# Fitting a nanobody to a streptococcal YokE-like PH domain

The starting design is a 114-residue nanobody (VHH), modelled against several strands and a loop of a YokE-like PH domain-containing protein from Streptococcus.

Target: MFLKYEEVIEFLKEKEIYSEDSKVIWATKRIGRSSTNAYFLLIFSSDRLIVIGVSAMGKPEEVLDVIEVADMERCEFKKKLLMGYQLTIETKESKSTTLHVNKAMVGTKWHKENFESIQGNNFDYVTFT

Starting design: QVQLVESGGGLVQAGGSLRLSCAASGSISKYYLMGWYRQAPGKQRELVAAIYRGGSINYADSVKGRFTLSRDNAKNTVYLQMNSLKPEDTAVYYCNVEKFFQYWGQGTQVTVSS

This is the structural model for those sequences.
Amino acid sequence: MFLKYEEVIEFLKEKEIYSEDSKVIWATKRIGRSSTNAYFLLIFSSDRLIVIGVSAMGKPEEVLDVIEVADMERCEFKKKLLMGYQLTIETKESKSTTLHVNKAMVGTKWHKENFESIQGNNFDYVTFT
Amino acid sequence: QVQLVESGGGLVQAGGSLRLSCAASGSISKYYLMGWYRQAPGKQRELVAAIYRGGSINYADSVKGRFTLSRDNAKNTVYLQMNSLKPEDTAVYYCNVEKFFQYWGQGTQVTVSS
């Protein structure tokens, strides 16, 4: 996962969804019963959570979802072993997903810094348990 | 935001064939997984067949060689061709797609009589 933060910012600007309060982190999810995980970039901001899909080469590829904070019922990180967290996102329309976030990501110092910022209560809709 | 409409279920004699369809809102080429699960009464929902974004297809062992999963991106539809049906294939079949969230269809009944 060798992605420069500047590349993420350029993608967000090209899509006209960048905001200066944004904090970007990596997250993974097991798709179906596959042994292969899908990787996502999650962009937290004061009014929304943006989900970016990545290519096989680990580059931002497309906006998969924009979840307005007003539509969110739950955005909760639950501590797991070591540096791992389970992230649960639920919407008022009863959609739910669970992802894994490792605070320590190889080659992406910005990920840990941004995660620590989110953990430090930057966004009222995010909870840690 | 994703709507799934299943069709093609019904009653068929053992040895027969059915073709299930699942029409999805939006482009199905953007999904990480599209496929079919089934649930018989009193049993857990189980995978039947799934196609992943990269084109690989995973089948349950019990249906390999008899069922074929395919997709038609122009019609935003996935198909399950079920041949050589057996009474043990009787179940409600659910279309499932996964993007960031999972989405499920209403289910379509397949009944295979002996």

Numbering runs sequentially along each chain, without an antibody scheme. Residues belong to the binder unless marked as the target's.

In CDR3, Phe100 sits in a largely hydrophobic pocket that includes target Phe40, Val51 and Leu99, while Phe101 lies against target Ile67, Thr91 and Lys95 through Thr97. Tyr32 and Leu33 of CDR1 join Glu98 around target Ile31. In CDR2, Tyr52 meets the same target loop, and Arg53 pairs with target Glu61.

All structures and binding changes here are computed predictions, not observations. Each candidate makes replacements in the parent, the best design so far, and is compared with it.

## CDR3 and the hydrophobic pocket

Is Lys30→Asn + Leu33→Asn + Glu98→Leu likely to hurt the interaction?

Result: Yes, predicted binding weakens. Asn30 gains a hydrogen bond to target Glu62, but Asn33 lets go of target Ile31. Leu98 cannot reproduce glutamate's salt bridge to target Lys29 or its hydrogen bond to target Gly32, and Phe100 loses its backbone hydrogen bonds. No single replacement can be blamed.

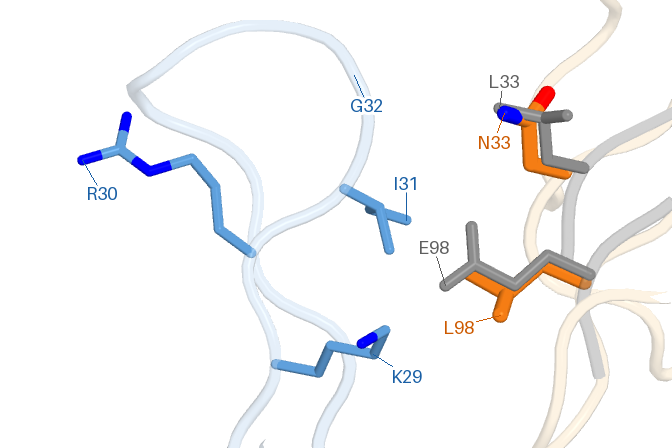
Glu98→Leu + Leu33→Asn near target Lys29, Ile31 and Gly32, with old side chains gray, new ones orange and target residues blue. Here and below, any dashes link polar atoms that lie close in one sampled model; some don't hold up in repeat predictions, and the text doesn't count them.

Can you make Lys99→Arg without losing binding?

Result: Yes, binding is predicted to hold steady, and the parent stays. Both long, positive side chains rest against target Leu64 and hydrogen-bond to its backbone.

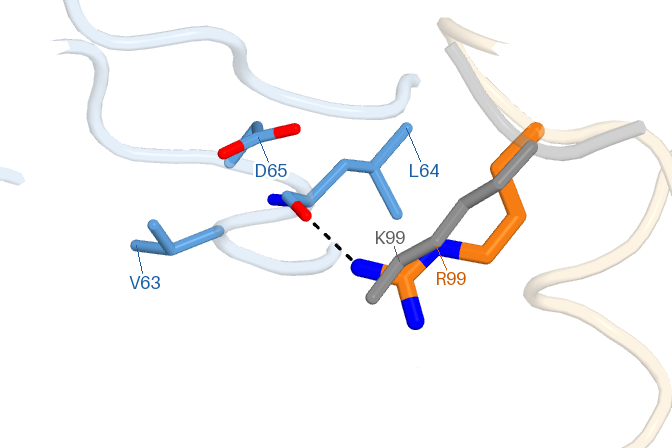
Lys99→Arg beside target Val63, Leu64 and Asp65.

Does Tyr32→Arg + Leu33→Ile + Phe100→Tyr weaken or strengthen the association?

Result: It greatly weakens the predicted association. The binder cannot be placed reliably, so contacts offer no explanation. Bringing a charge and a hydroxyl to mostly nonpolar surfaces may be costly.

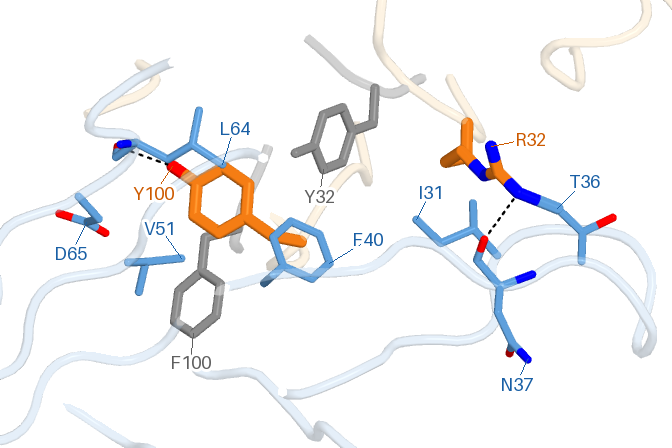
Phe100→Tyr + Tyr32→Arg near target Ile31, Phe40, Val51 and Leu64.

What is the expected effect of Phe100→Ile?

Result: It is expected to enhance binding, and this candidate becomes the parent. Isoleucine reaches less of the pocket but still touches target Phe40, Val51 and Thr97, keeping the backbone hydrogen bond to the last. Lys99 gains a salt bridge to target Asp65, while Glu98 loses its bond to target Gly32. A compact hydrophobic side chain may let CDR3 settle more comfortably.

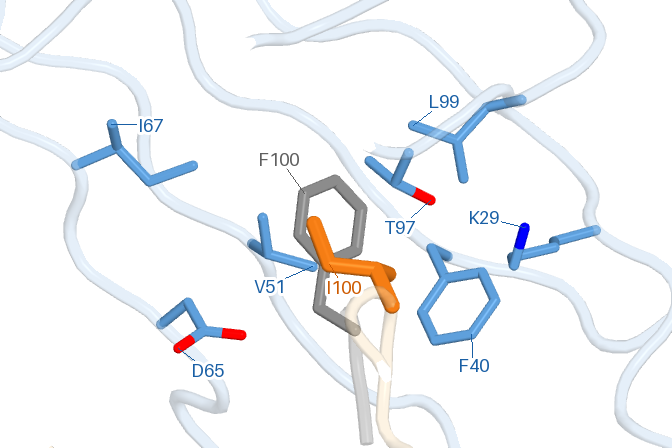
Phe100→Ile among target Phe40, Val51, Thr97 and Leu99.

Would Ser29→His + Ile100→Phe + Phe101→His harm the interaction?

Result: Yes, predicted binding falls sharply. His29 finds no lasting partner, and Phe100 undoes the previous replacement. His101 hydrogen-bonds to target Asp65 but gives up phenylalanine's broad contact with the strands, plausibly a poor trade.

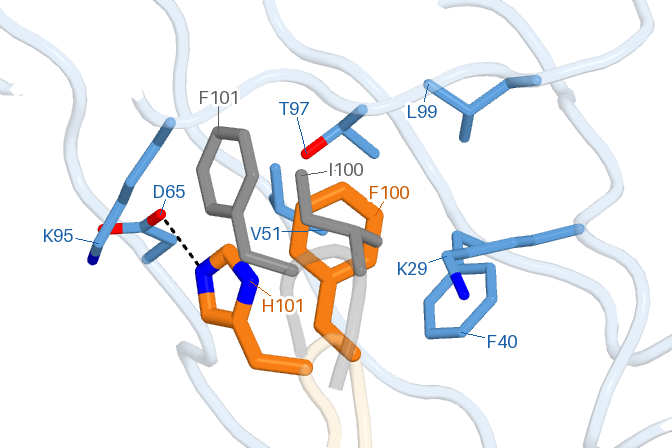
Ile100→Phe + Phe101→His near target Phe40, Val51, Asp65 and Lys95.

Could you order Ser29→His + Tyr52→Trp + Phe101→Leu without worrying about binding?

Result: No, a large drop is predicted. No dependable arrangement of the complex emerges. In the parent, Tyr52 hydrogen-bonds to the backbone of target Arg33 and Ser34 while Phe101 covers the strands, so separate parts of the interface may be disturbed at once.

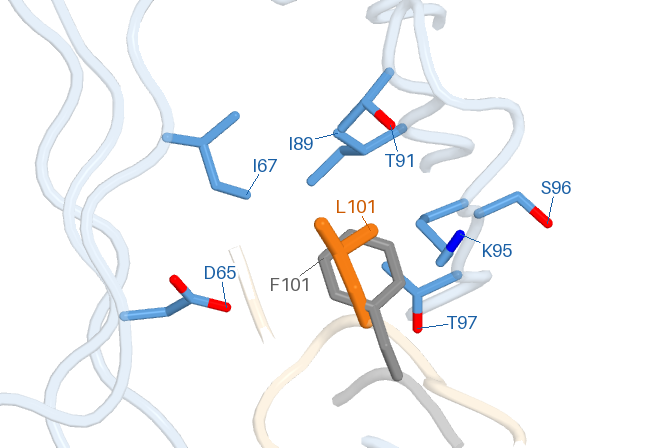
Phe101→Leu near target Ile67, Thr91, Lys95 and Thr97.

Does Tyr52→Phe + Ile100→Thr + Tyr103→Asn loosen or tighten the association?

Result: It loosens the modelled association. Lacking the hydroxyl, Phe52 loses the hydrogen bonds to the target loop. Thr100 bonds to target Asp65 but no longer nestles against target Phe40 and Val51, and Asn103 only grazes target Lys95. Any of these losses could contribute.

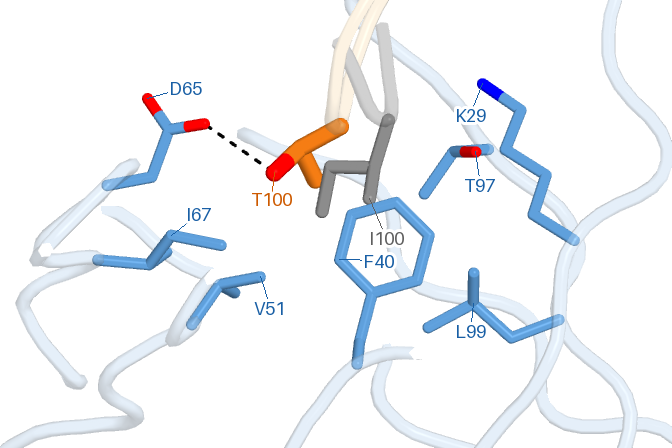
Ile100→Thr among target Phe40, Val51, Asp65 and Thr97.

What should you expect from Leu33→Ser + Glu98→Gly + Ile100→Phe?

Result: Binding is expected to diminish greatly. Phe100 fills the pocket, but positions 32, 33 and 98 all lose hold of target Ile31, and Leu47 and Tyr52 lose contacts with target Arg33. The shorter side chains probably leave this loop poorly supported.

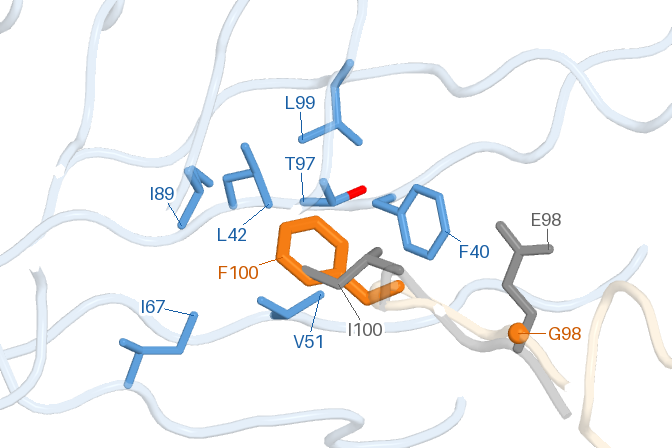
Ile100→Phe + Glu98→Gly with target Phe40, Leu42, Val51 and Ile89.

## The target's Arg33 loop and the nearby strands

Is Asn58→Asp likely to hurt the interaction?

Result: No, predicted binding stays about the same, and the parent is retained. Asparagine only brushes target Arg33, whereas aspartate forms a salt bridge with it. The cost of drawing both charges away from water may cancel their attraction.

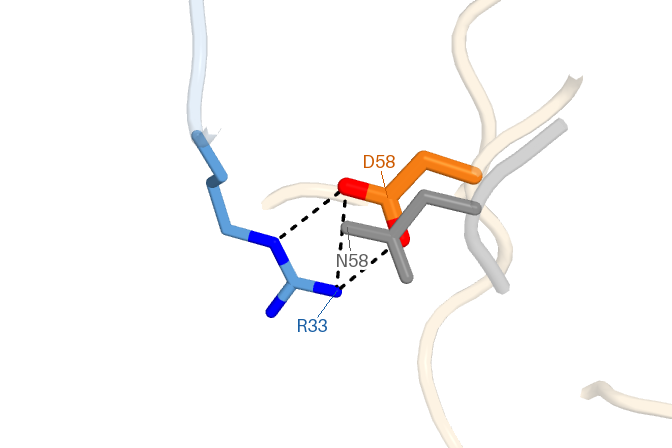
Asn58→Asp beside target Arg33.

Can you introduce Ser29→Arg + Tyr32→Ile + Asn58→Asp without losing binding?

Result: Yes, binding is predicted to improve, and all three enter the new parent. Arg29, like serine, hardly reaches target Glu62. Ile32 keeps nonpolar contact with target Ile31, Phe40 and Leu64, and Asp58 pairs with target Arg33. Tyr52, Arg53 and the backbone of Tyr59 gain hydrogen bonds. Since Asp58 alone is neutral, the gain presumably needs at least one CDR1 replacement.

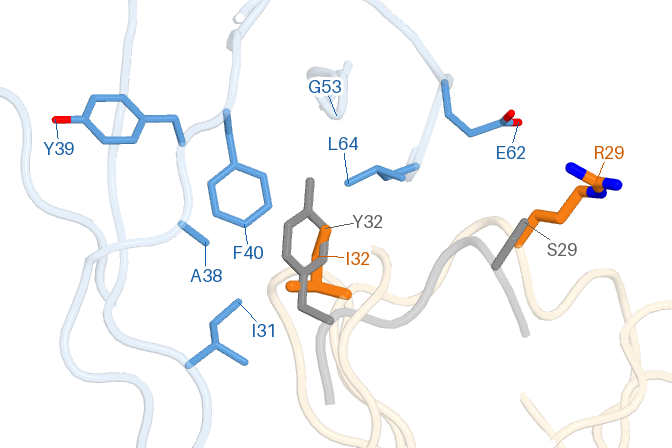
Tyr32→Ile + Ser29→Arg near target Ile31, Phe40, Glu62 and Leu64.

Does Phe101→Leu alone weaken or strengthen the association?

Result: It severely weakens the predicted association. Leucine touches the same target residues as phenylalanine, so those contacts do not explain the drop, although Tyr52, Arg53 and Glu98 lose interactions elsewhere. A flat aromatic ring may fit these strands in a way that a branched chain cannot.

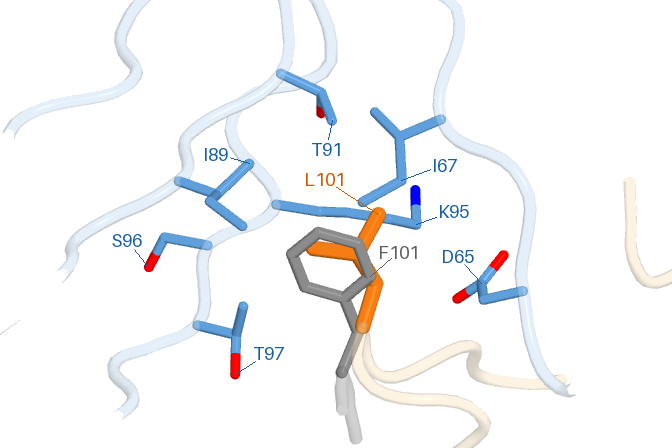
Phe101→Leu against target Ile67, Lys95, Ser96 and Thr97.

What is the expected effect of Asp58→Asn + Glu98→Gly + Ile100→Phe?

Result: Much weaker binding is expected. The complex is too uncertain to read contacts from. The replacements remove the acids that pair with target Arg33 and Lys29 in the parent and restore the less favored ring at position 100, which may add up.

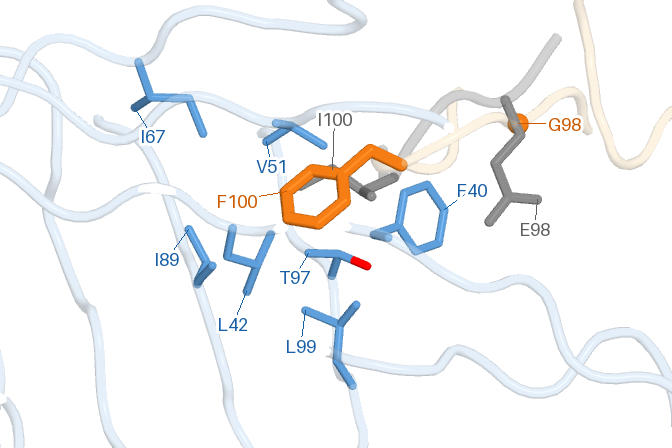
Ile100→Phe + Glu98→Gly with target Phe40, Val51, Thr97 and Leu99.

Would Arg29→Leu + Tyr59→Trp + Glu98→Pro hurt the interaction?

Result: Yes, the predicted loss is large. There is no trustworthy placement to inspect. Proline cannot pair with target Lys29 as glutamate does and might distort CDR3, but its effect is not isolated.

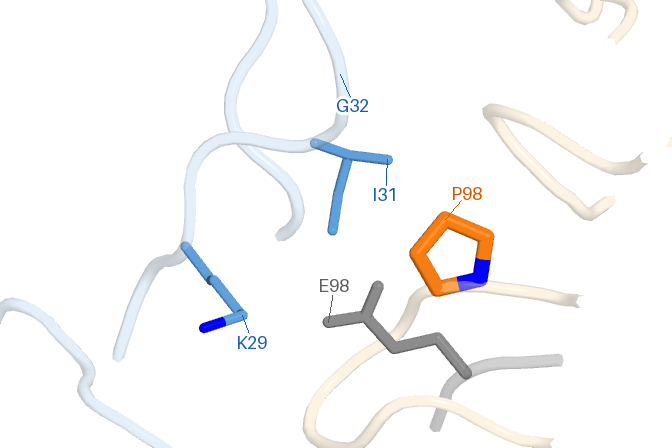
Glu98→Pro beside target Lys29, Ile31 and Gly32.

## Around target Leu64 and Asp65

Could you order Asp58→Gly + Lys99→Arg + Phe101→Val and keep binding intact?

Result: No, computed binding drops steeply. The binder's position is left in doubt. Earlier single replacements at 58 and 99 are neutral, so suspicion falls on losing the ring at 101, though glycine at 58 is untested alone.

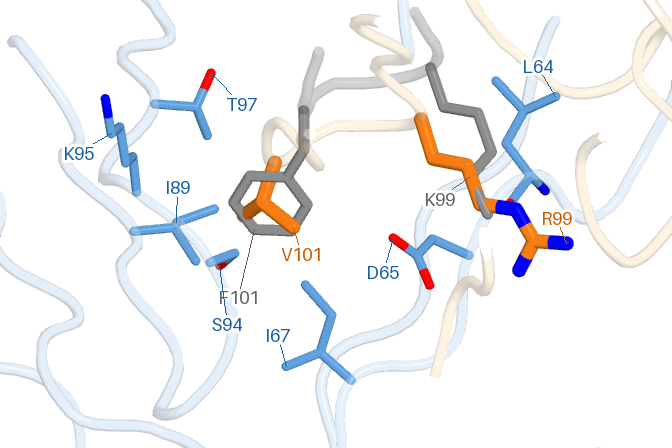
Phe101→Val + Lys99→Arg near target Leu64, Asp65, Ile67 and Lys95.

Does Ile32→Val + Tyr59→Gly + Lys99→Asn weaken or strengthen the association?

Result: It strengthens the predicted association and becomes the parent. Val32 holds target Ile31 and Phe40 but leaves target Leu64. Gly59 keeps the backbone hydrogen bond to target Arg33, which needs no side chain at 59. Asn99 still bonds to the backbone of target Leu64 and exchanges the salt bridge to target Asp65 for a hydrogen bond. Elsewhere, Tyr103 gains a bond to target Lys95 and Glu98 loses its salt bridge. Smaller side chains may seat better, but the credit belongs to the combination.

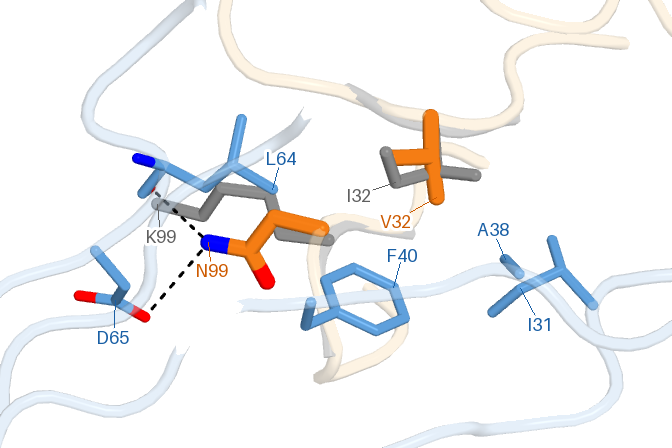
Lys99→Asn + Ile32→Val near target Ile31, Phe40, Leu64 and Asp65.

What should you expect from Phe101→Arg?

Result: Binding is expected to diminish. Arginine forms a salt bridge with target Asp65 and hydrogen-bonds to target Thr91 and Ser94, but no longer lies along target Lys95 through Thr97. Asn99 loses its own bond to target Asp65. The new polar links apparently cannot repay the loss of the ring.

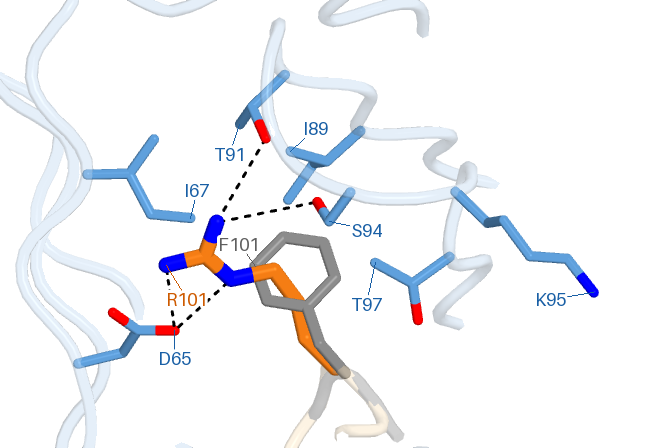
Phe101→Arg among target Asp65, Ile67, Thr91 and Ser94.

Is Val32→Gln + Leu33→Ile + Phe101→His likely to harm the interaction?

Result: Yes, predicted binding is far weaker. Gln32 and Ile33 keep their predecessors' partners. His101 leaves target Ile67 and Ser96 and bonds to target Asp65, while Asn99 loses its hydrogen bonds. As with arginine, a polar residue at 101 may compete with Asn99, though the other replacements could also matter.

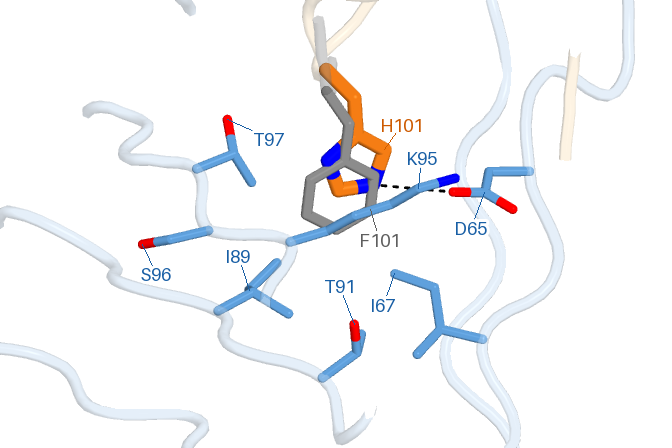
Phe101→His near target Asp65, Ile67, Lys95 and Thr97.

Can you make Lys30→Arg + Val32→Asn + Asn99→Gly without sacrificing binding?

Result: No, predicted binding drops. Arg30 adds links to target Asp65 and the backbone of target Leu64, just as Gly99 gives them up. Asn32 keeps valine's neighbors but sets a polar amide against nonpolar target Ile31 and Phe40. That mismatch, or a more flexible CDR3, may outweigh the new links.

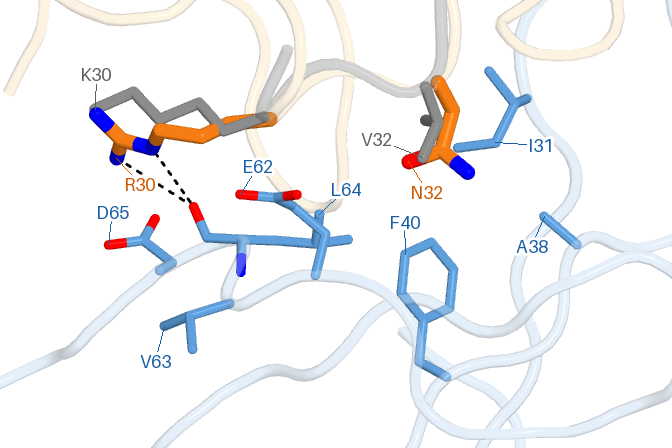
Val32→Asn + Lys30→Arg near target Ile31, Phe40, Leu64 and Asp65.

## The interface as a whole

The best design carries Ser29→Arg + Tyr32→Val + Asn58→Asp + Tyr59→Gly + Lys99→Asn + Phe100→Ile. It is predicted to bind far better than the start, and its interface is modelled with confidence.

Final design: QVQLVESGGGLVQAGGSLRLSCAASGSIRKYVLMGWYRQAPGKQRELVAAIYRGGSIDGADSVKGRFTLSRDNAKNTVYLQMNSLKPEDTAVYYCNVENIFQYWGQGTQVTVSS

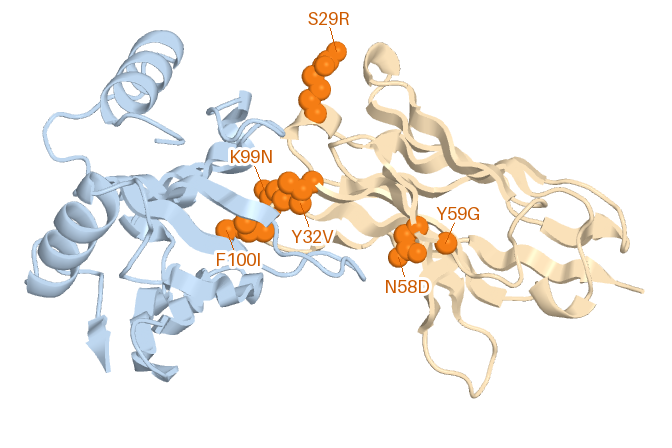
The final complex, with the target pale blue, the binder pale orange and side chains that differ from the start as orange spheres.

The predictions most clearly favor a hydrophobic pair in CDR3: isoleucine rather than phenylalanine at 100, against target Phe40 and Val51, and phenylalanine at 101, across target Ile67 and Lys95 through Thr97. Single replacements support both choices.

On the less direct evidence of combinations, they favor surrounding target Ile31 with a compact nonpolar residue at 32, Leu33 and Glu98, whose salt bridge appears dispensable. Around this core, Tyr52 offers its hydroxyl to the target loop, Asn99 hydrogen-bonds to target Leu64 and Asp65, and Tyr103 meets target Lys95. Arg53 and Asp58 match the charges of target Glu61 and Arg33, although the first is never varied and the second brings no gain alone.

The predictions argue against polar residues at 100, against shortening 33 and 98 together, and against every tested substitute for Phe101, even one that brings a new salt bridge.